# Nanobody design against a Desulfovibrionaceae head decoration protein

The nanobody covers a largely nonpolar patch on the head decoration protein from Desulfovibrionaceae, formed by strands and the loops and helical segments beside them.

Target sequence: MPLEHKIYDAPELLGELLLFEINPAYSRESVTLKTPATSLPMGTLIVENADGTFQAWTPTDTDVAGILLRDVPASPSNTDAPALRRGALVSTFMLKWPADTAEEKKKAALAALETIGIIAR

Starting nanobody: EVQLVESGGGLVQAGGSLRLSCAASGFTVSDNIMGWYRQAPGKQRVVVASILTEKFIYYPDSVKGRFTISRDNAKNTVYLQMNSLKPEDTAVYYCAKYNYGPGGYHPHWGQGTQVTVSS

Folding the sequences together gives this model.
Amino acid sequence: MPLEHKIYDAPELLGELLLFEINPAYSRESVTLKTPATSLPMGTLIVENADGTFQAWTPTDTDVAGILLRDVPASPSNTDAPALRRGALVSTFMLKWPADTAEEKKKAALAALETIGIIAR
Amino acid sequence: EVQLVESGGGLVQAGGSLRLSCAASGFTVSDNIMGWYRQAPGKQRVVVASILTEKFIYYPDSVKGRFTISRDNAKNTVYLQMNSLKPEDTAVYYCAKYNYGPGGYHPHWGQGTQVTVSS
Repeated sequence: MPLEHKIYDAPELLGELLLFEINPAYSRESVTLKTPATSLPMGTLIVENADGTFQAWTPTDTDVAGILLRDVPASPSNTDAPALRRGALVSTFMLKWPADTAEEKKKAALAALETIGIIAR
Repeated sequence: EVQLVESGGGLVQAGGSLRLSCAASGFTVSDNIMGWYRQAPGKQRVVVASILTEKFIYYPDSVKGRFTISRDNAKNTVYLQMNSLKPEDTAVYYCAKYNYGPGGYHPHWGQGTQVTVSS
């Protein structure tokens, strides 16, 4: 007989982030994250590196290439993960930003997302 | 209240063209994700065009190159230009506005307009 159960709400988080997409085969891709130095939560913005791998967006980046669709643990190895790349509407509330990101940088990143067909509301 | 009124359907021979119109009221088409869907008898309603922004438009492979979605913001109207029509394009065509809000997302549909492509 279990004594008590912990309440988990993690299984519903994708539906809170991803409000609309044209279809998953078009909007999503598996991307290779280059040796992620820290754990990256679902909703983290990503950028594409010159070698075709991806990494977390930082406020110094002028582009955005997508949004992670699952939590990714830190790893000394390259890690494949599903990412939203185009053709979708996401909740601004569910996006994850580096600590102390200025509001102007967030607005610029959201504008960059719109250029690849990802609208945040 | 949101209203979508489709028009321009009809009977056309294979290889022909039609332009569908969707007159919108109660909202601004340029501020919204808009789409065209079709439903053949006994089939699911499927997307044939979506316009997310002026720079981001989606077509499935089955209609790419033949169908063009556009909008006229001054008339608050969305169009679907359909060229090189085939009998398999026969369906009821629906204009859709995508809603998002506290209760989740759900599309608003028009009444639909019948397109029949004869062989």

Residues are numbered sequentially along each chain, without an antibody numbering scheme. At the start, the binder's CDR1 places Ile33 against target Phe20 and Ile119. In CDR2, Ser50, Leu52 and Tyr58 gather around target Ile22, Thr53 meets target Ile119, and Phe56 lies among target Tyr26, Arg86, Gly87, Ile116 and Gly117. In CDR3, Tyr98, Tyr100 and Tyr105 together cover target Leu19, Phe20, Leu89 and Arg121.

All structures and effects on binding described here are computational predictions, not measurements.

## 1. Y98V

The first mutant carries Y98V in CDR3, and its predicted binding is stronger than that of the starting nanobody. Tyrosine and valine both rest against target Phe20, so no new partner explains the gain. The compact, branched side chain may simply fit more easily beside that ring. This mutant becomes the working design.

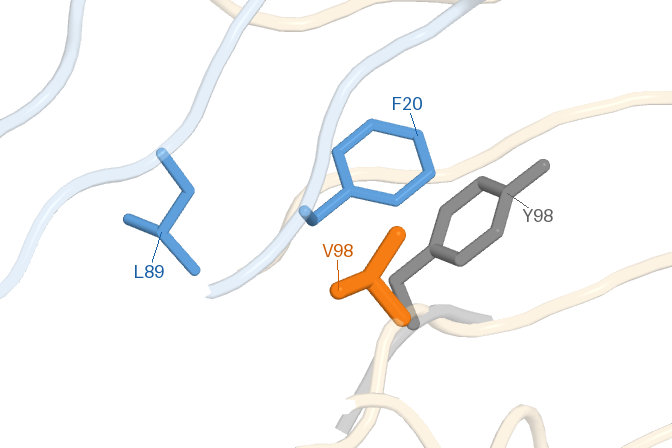
Y98V beside target Phe20 and Leu89, with the old side chain in gray, the new one in orange and target residues in blue. Each close-up shows one of several predicted models, with close polar atoms joined by dashes; the description keeps to bonds found in a majority of the models.

## 2. I33V/S50F/L52M/V98M

Changing all three CDRs with I33V/S50F/L52M/V98M has a negative predicted effect. Binder Phe50 adds target Phe20 to its partners, and binder Met52 adds target Ile119. However, the shorter Val33 loses target Phe20 and Leu89 and only grazes Ile119, while Met98 no longer holds against Phe20. These losses may outweigh the additions, though no single mutation can be blamed. None is kept.

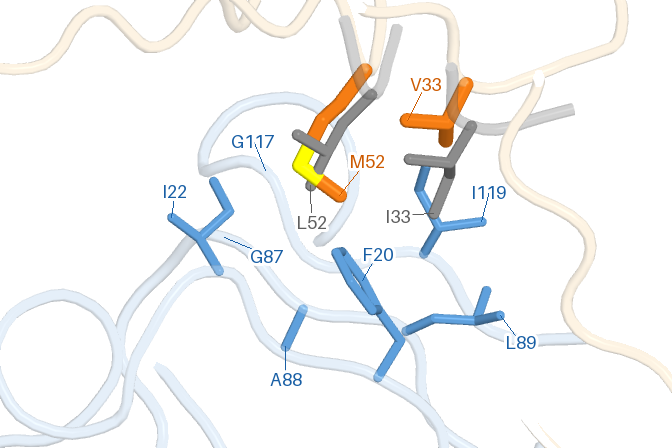
L52M and I33V with target Phe20, Ile22, Leu89 and Ile119.

## 3. L52T

With L52T in CDR2, predicted binding is much weaker. Binder Leu52 lies against target Ile22, Gly87 and Ala88, whereas the mutant cannot be placed reliably enough to assign contacts. A plausible reading is that a short side chain bearing a hydroxyl suits this nonpolar spot poorly. The working design is unchanged.

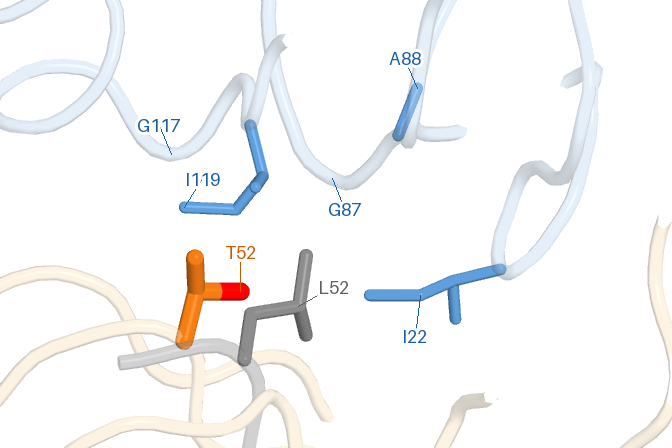
L52T near target Ile22, Gly87 and Ala88.

## 4. L52F

At the same position, L52F makes predicted binding much stronger. Phenylalanine retains target Ile22, Gly87 and Ala88 and extends to Phe20 and Ile119. Val47 in the binder's framework also comes into contact with target Ile22. The flat ring appears to bridge hydrophobic side chains that leucine does not span, and Phe52 joins Val98 in the working design.

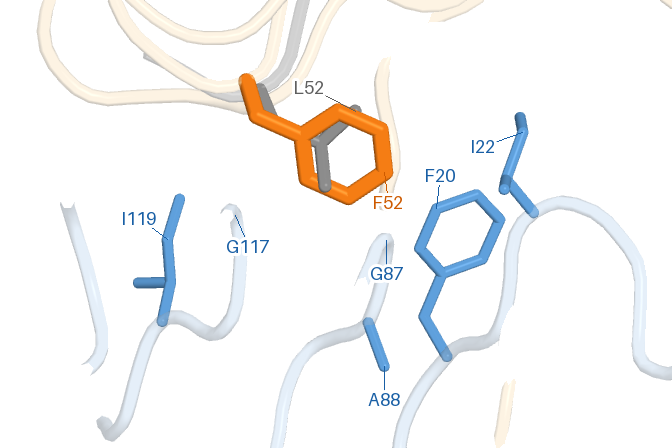
L52F among target Phe20, Ile22, Gly87, Ala88 and Ile119.

## 5. F56W

The predicted effect of F56W, also in CDR2, is positive. Tryptophan meets the same target residues as phenylalanine (Tyr26, Arg86, Gly87, Ile116 and Gly117) and adds a hydrogen bond to the backbone of Ile116. Its indole NH is a donor that phenylalanine lacks, which, together with the broader ring, probably accounts for the gain. Trp56 is carried forward.

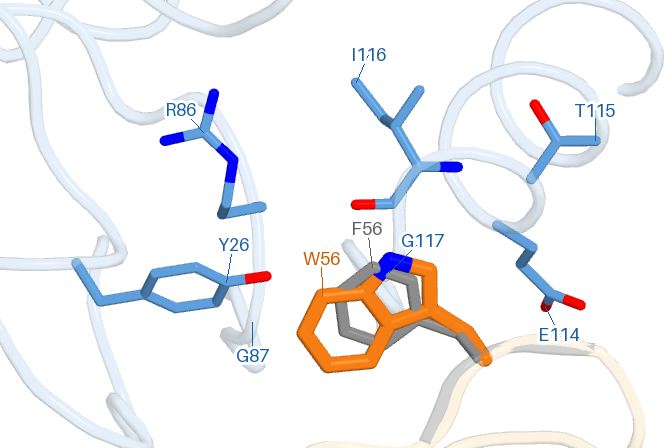
F56W with target Tyr26, Arg86, Gly87, Ile116 and Gly117.

## 6. V98Y

V98Y restores the original CDR3 tyrosine, and predicted binding is weaker. The larger residue touches target Ile22 as well as Phe20, so wider contact does not by itself make a better design. The contacts leave the cause open, but the result agrees with the first mutant, now with a different CDR2. Val98 stays.

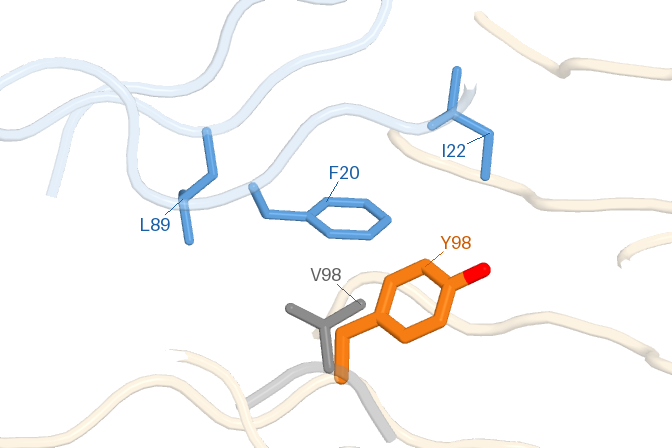
V98Y beside target Phe20, Ile22 and Leu89.

## 7. F52L

Reverting CDR2 position 52 with F52L has a large negative predicted effect. Leucine keeps target Ile22, Gly87 and Ala88 but gives up Phe20 and Ile119, and binder Val47 parts from target Ile22. Binder Thr53 settles against target Ile119, apparently without making up for the ring. The working design retains Phe52.

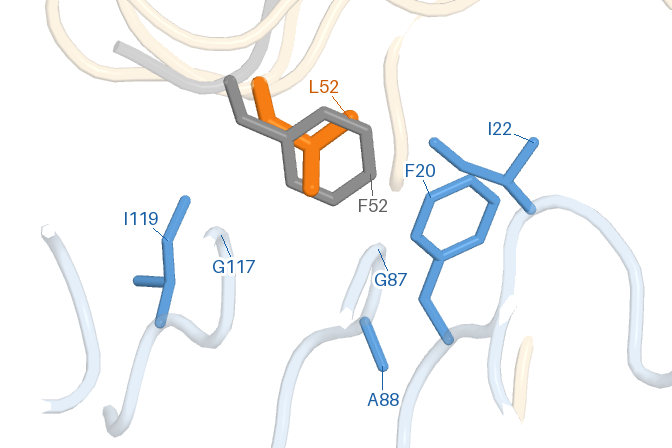
F52L among target Phe20, Ile22, Gly87, Ala88 and Ile119.

## 8. S30G/S50G/Y105S/P107V

The mutant S30G/S50G/Y105S/P107V alters every CDR and shows stronger predicted binding. In CDR3, Tyr105 leans on target Phe20, while its replacement serine lies against target Leu19 and hydrogen-bonds to that residue's backbone. Binder Val107 reaches target Phe20, where proline has no lasting contact.

Binder position 30 has no stable partner before or after, and Gly50 only brushes target Ile22, which serine contacts more fully. The CDR3 rearrangement is a plausible source of the gain, since it adds a backbone bond while keeping the target ring covered, but no mutation is tested alone. All four enter the working design.

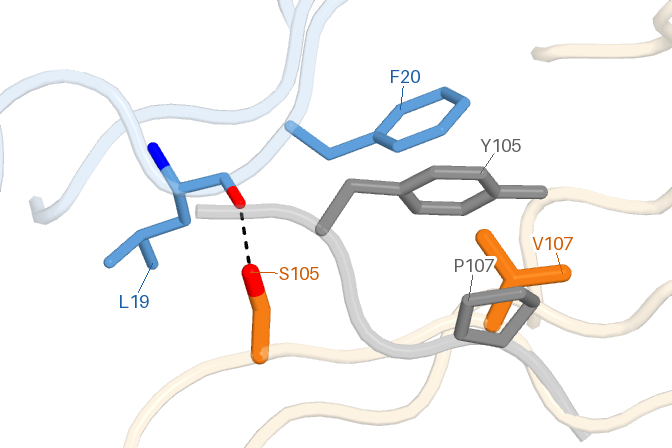
Y105S and P107V beside target Leu19 and Phe20, with the old binder laid onto the new pose.

## 9. F52W

Enlarging the CDR2 ring with F52W leaves predicted binding much weaker. Tryptophan keeps every partner of phenylalanine, adds target Gly117, and hydrogen-bonds to the backbone of target Ala88 and Gly117. These contacts do not explain the loss. The indole may be too bulky to sit here without strain, even though the same exchange helps at binder position 56. Phe52 remains.

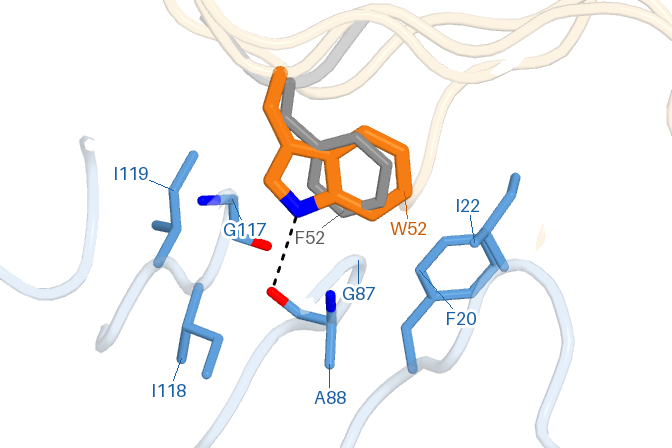
F52W with target Phe20, Ile22, Ala88, Gly117 and Ile119.

## 10. F52L/W56F/V98Y/N99D

F52L/W56F/V98Y/N99D combines three reversions with a new aspartate in CDR3, and the predicted effect is strongly negative. Binder Leu52 reaches only target Ile22 and Gly87, Phe56 lacks the bond to the target Ile116 backbone, and binder Ile33 loses target Leu89. Binder Tyr98 still meets target Phe20, while neither asparagine nor aspartate at 99 engages the target steadily. Earlier comparisons disfavor each reversion, so the aspartate's own effect is unknown. The mutant is set aside.

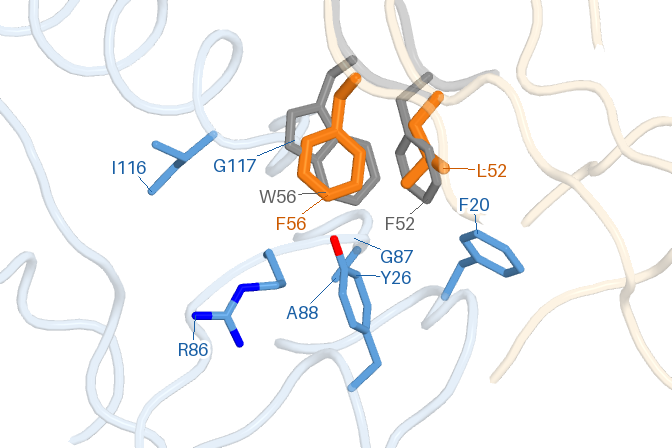
W56F and F52L with target Phe20, Tyr26, Gly87 and Ile116.

## 11. F52L/W56Y/V98I/V107Y

For F52L/W56Y/V98I/V107Y, spread over CDR2 and CDR3, predicted binding is much weaker. Binder Leu52 again shrinks back to target Ile22 and Gly87, as binder Thr53 takes up target Ile119. Tyr56 hydrogen-bonds to target Tyr26 but loses target Arg86, Gly87 and the Ile116 backbone bond. Both new CDR3 residues stay on target Phe20. F52L alone could account for a loss this large, so the other mutations cannot be judged separately. None is adopted.

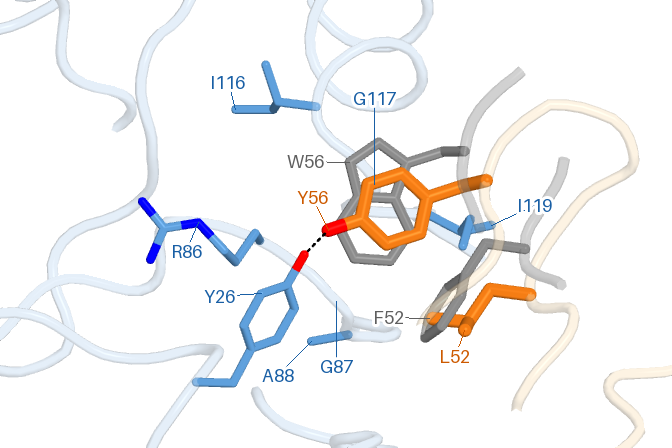
W56Y and F52L with target Tyr26, Arg86, Gly87, Ile116 and Ile119.

## 12. Y100F

Removing a CDR3 hydroxyl with Y100F leaves predicted binding essentially unchanged. Either ring lies against target Leu19, Leu89 and Arg121, which suggests that the hydroxyl contributes little. The working design keeps Tyr100.

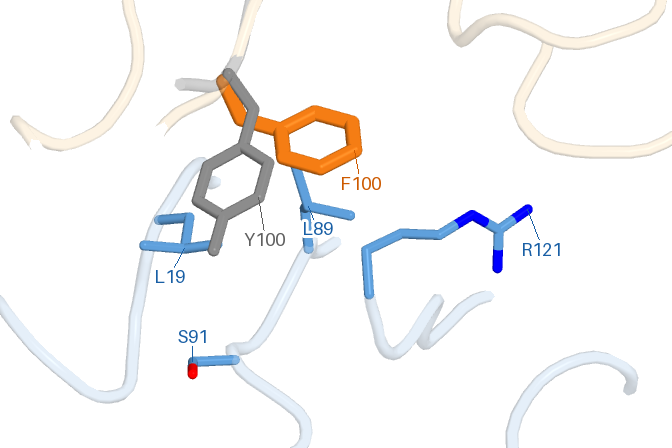
Y100F beside target Leu19, Leu89 and Arg121.

## 13. F52V

The CDR2 mutation F52V has a negative predicted effect. Valine holds target Ile22 and Ile119 but loses Phe20, Gly87 and Ala88. Binder Thr53 gains target Ile119, and binder Ile33 loses target Leu89. Reduced coverage probably explains the drop. It is milder than that of F52L, although that mutation is made in an earlier working design, so size alone may not order the residues here. Phe52 is retained.

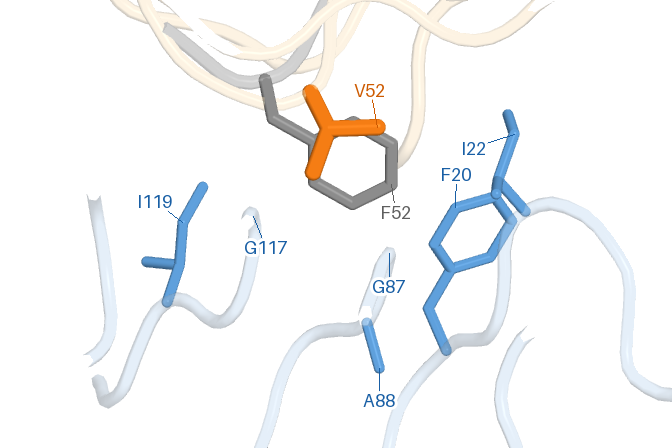
F52V among target Phe20, Ile22, Gly87, Ala88 and Ile119.

## 14. Y58R

When Y58R puts a charge into CDR2, predicted binding becomes much weaker. In the working design, Tyr58 rests on target Ile22 and Tyr26 and hydrogen-bonds to target Asn23. The mutant yields no dependable bound arrangement, so its contacts are unknown. A flexible, charged arginine presumably replaces this pairing of ring and hydroxyl poorly. Tyr58 stays.

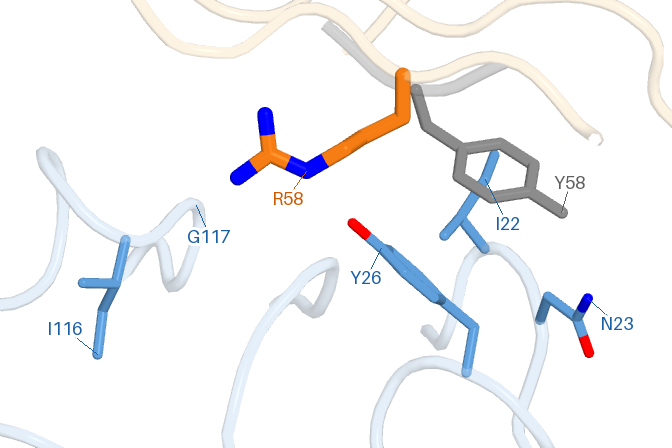
Y58R near target Ile22, Asn23 and Tyr26, with the mutant laid onto the earlier design's pose.

## 15. W56M

W56M exchanges the CDR2 indole for a flexible chain, with a strongly negative predicted effect. Methionine still touches target Tyr26, Ile116 and Gly117, but loses Arg86, Gly87 and the backbone hydrogen bond. Hydrophobic character alone seems insufficient at a site that accommodates a broad ring and a donor. Trp56 is kept.

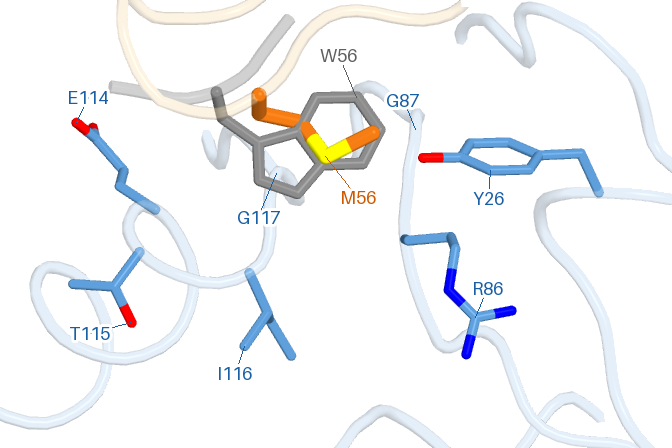
W56M with target Tyr26, Arg86, Gly87, Ile116 and Gly117.

## 16. Y100E

The predicted effect of Y100E in CDR3 is roughly neutral. Glutamate gives up target Leu19 and Leu89 and touches only Arg121. Attraction between the opposite charges might offset the lost packing, although no salt bridge is seen, or the position may simply matter little. Tyr100 remains in place.

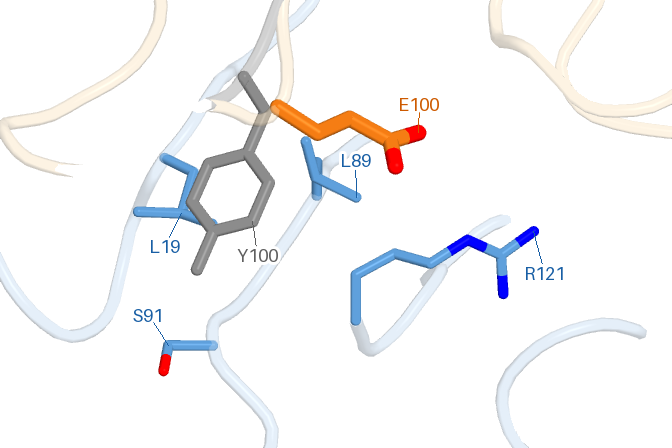
Y100E beside target Leu19, Leu89 and Arg121.

## 17. T53N

T53N swaps one small polar CDR2 residue for another, and predicted binding is much weaker. Threonine only skims target Glu114 and Ile119, while asparagine forms a hydrogen bond to the Glu114 backbone. The contacts offer no clear reason for so large a loss. Threonine's branched side chain may help shape the loop that carries binder Phe52 and Trp56. The mutation is not kept.

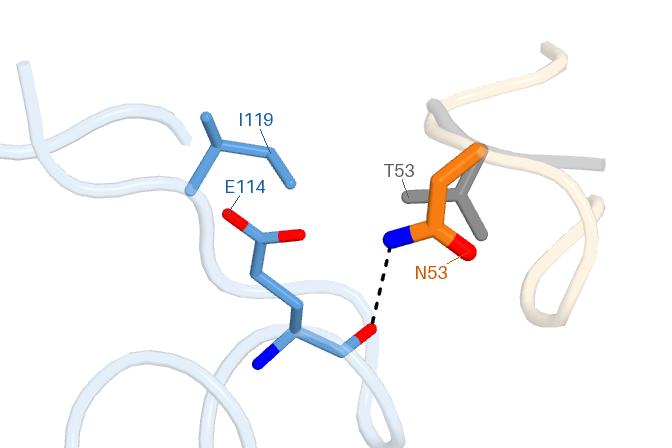
T53N near target Glu114 and Ile119.

## The final design

The best design overall is mutant 8, which carries S30G/S50G/L52F/F56W/Y98V/Y105S/P107V relative to the start. Its predicted binding is much stronger than that of the starting nanobody, and its interface is modelled with confidence.

Final sequence: EVQLVESGGGLVQAGGSLRLSCAASGFTVGDNIMGWYRQAPGKQRVVVAGIFTEKWIYYPDSVKGRFTISRDNAKNTVYLQMNSLKPEDTAVYYCAKVNYGPGGSHVHWGQGTQVTVSS

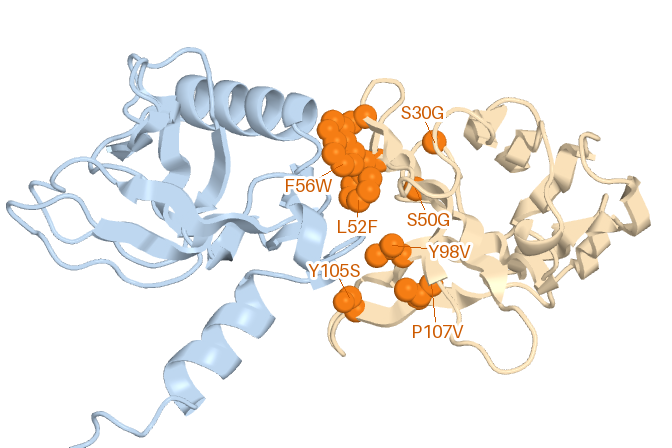
The whole final complex, with the target in pale blue, the binder in pale orange and side chains that differ from the start as orange spheres.

## What this target wants from a binder

The predictions favor an interface carried by three CDR2 aromatics. Phe52 gives the largest single gain, spanning target Phe20, Ile22, Gly87, Ala88 and Ile119. Trp56 covers the area around target Tyr26 and Arg86 and bonds to the target Ile116 backbone. Tyr58 combines packing against target Ile22 and Tyr26 with a bond to target Asn23.

Around target Phe20, the favored design uses branched aliphatic side chains: binder Ile33, Val98 and Val107, with Ser105 bonding to the neighboring target Leu19 backbone. Of these, only Val98 is supported by single mutations. Binder position 100 is permissive, accepting tyrosine, phenylalanine or glutamate about equally.

The predictions argue against leucine, valine, threonine or tryptophan at binder position 52, asparagine at 53, methionine at 56, arginine at 58 and tyrosine at 98. They also caution against choosing a residue merely for added contacts or hydrogen bonds, since Trp52, Asn53 and Tyr98 each offer something new and still weaken predicted binding.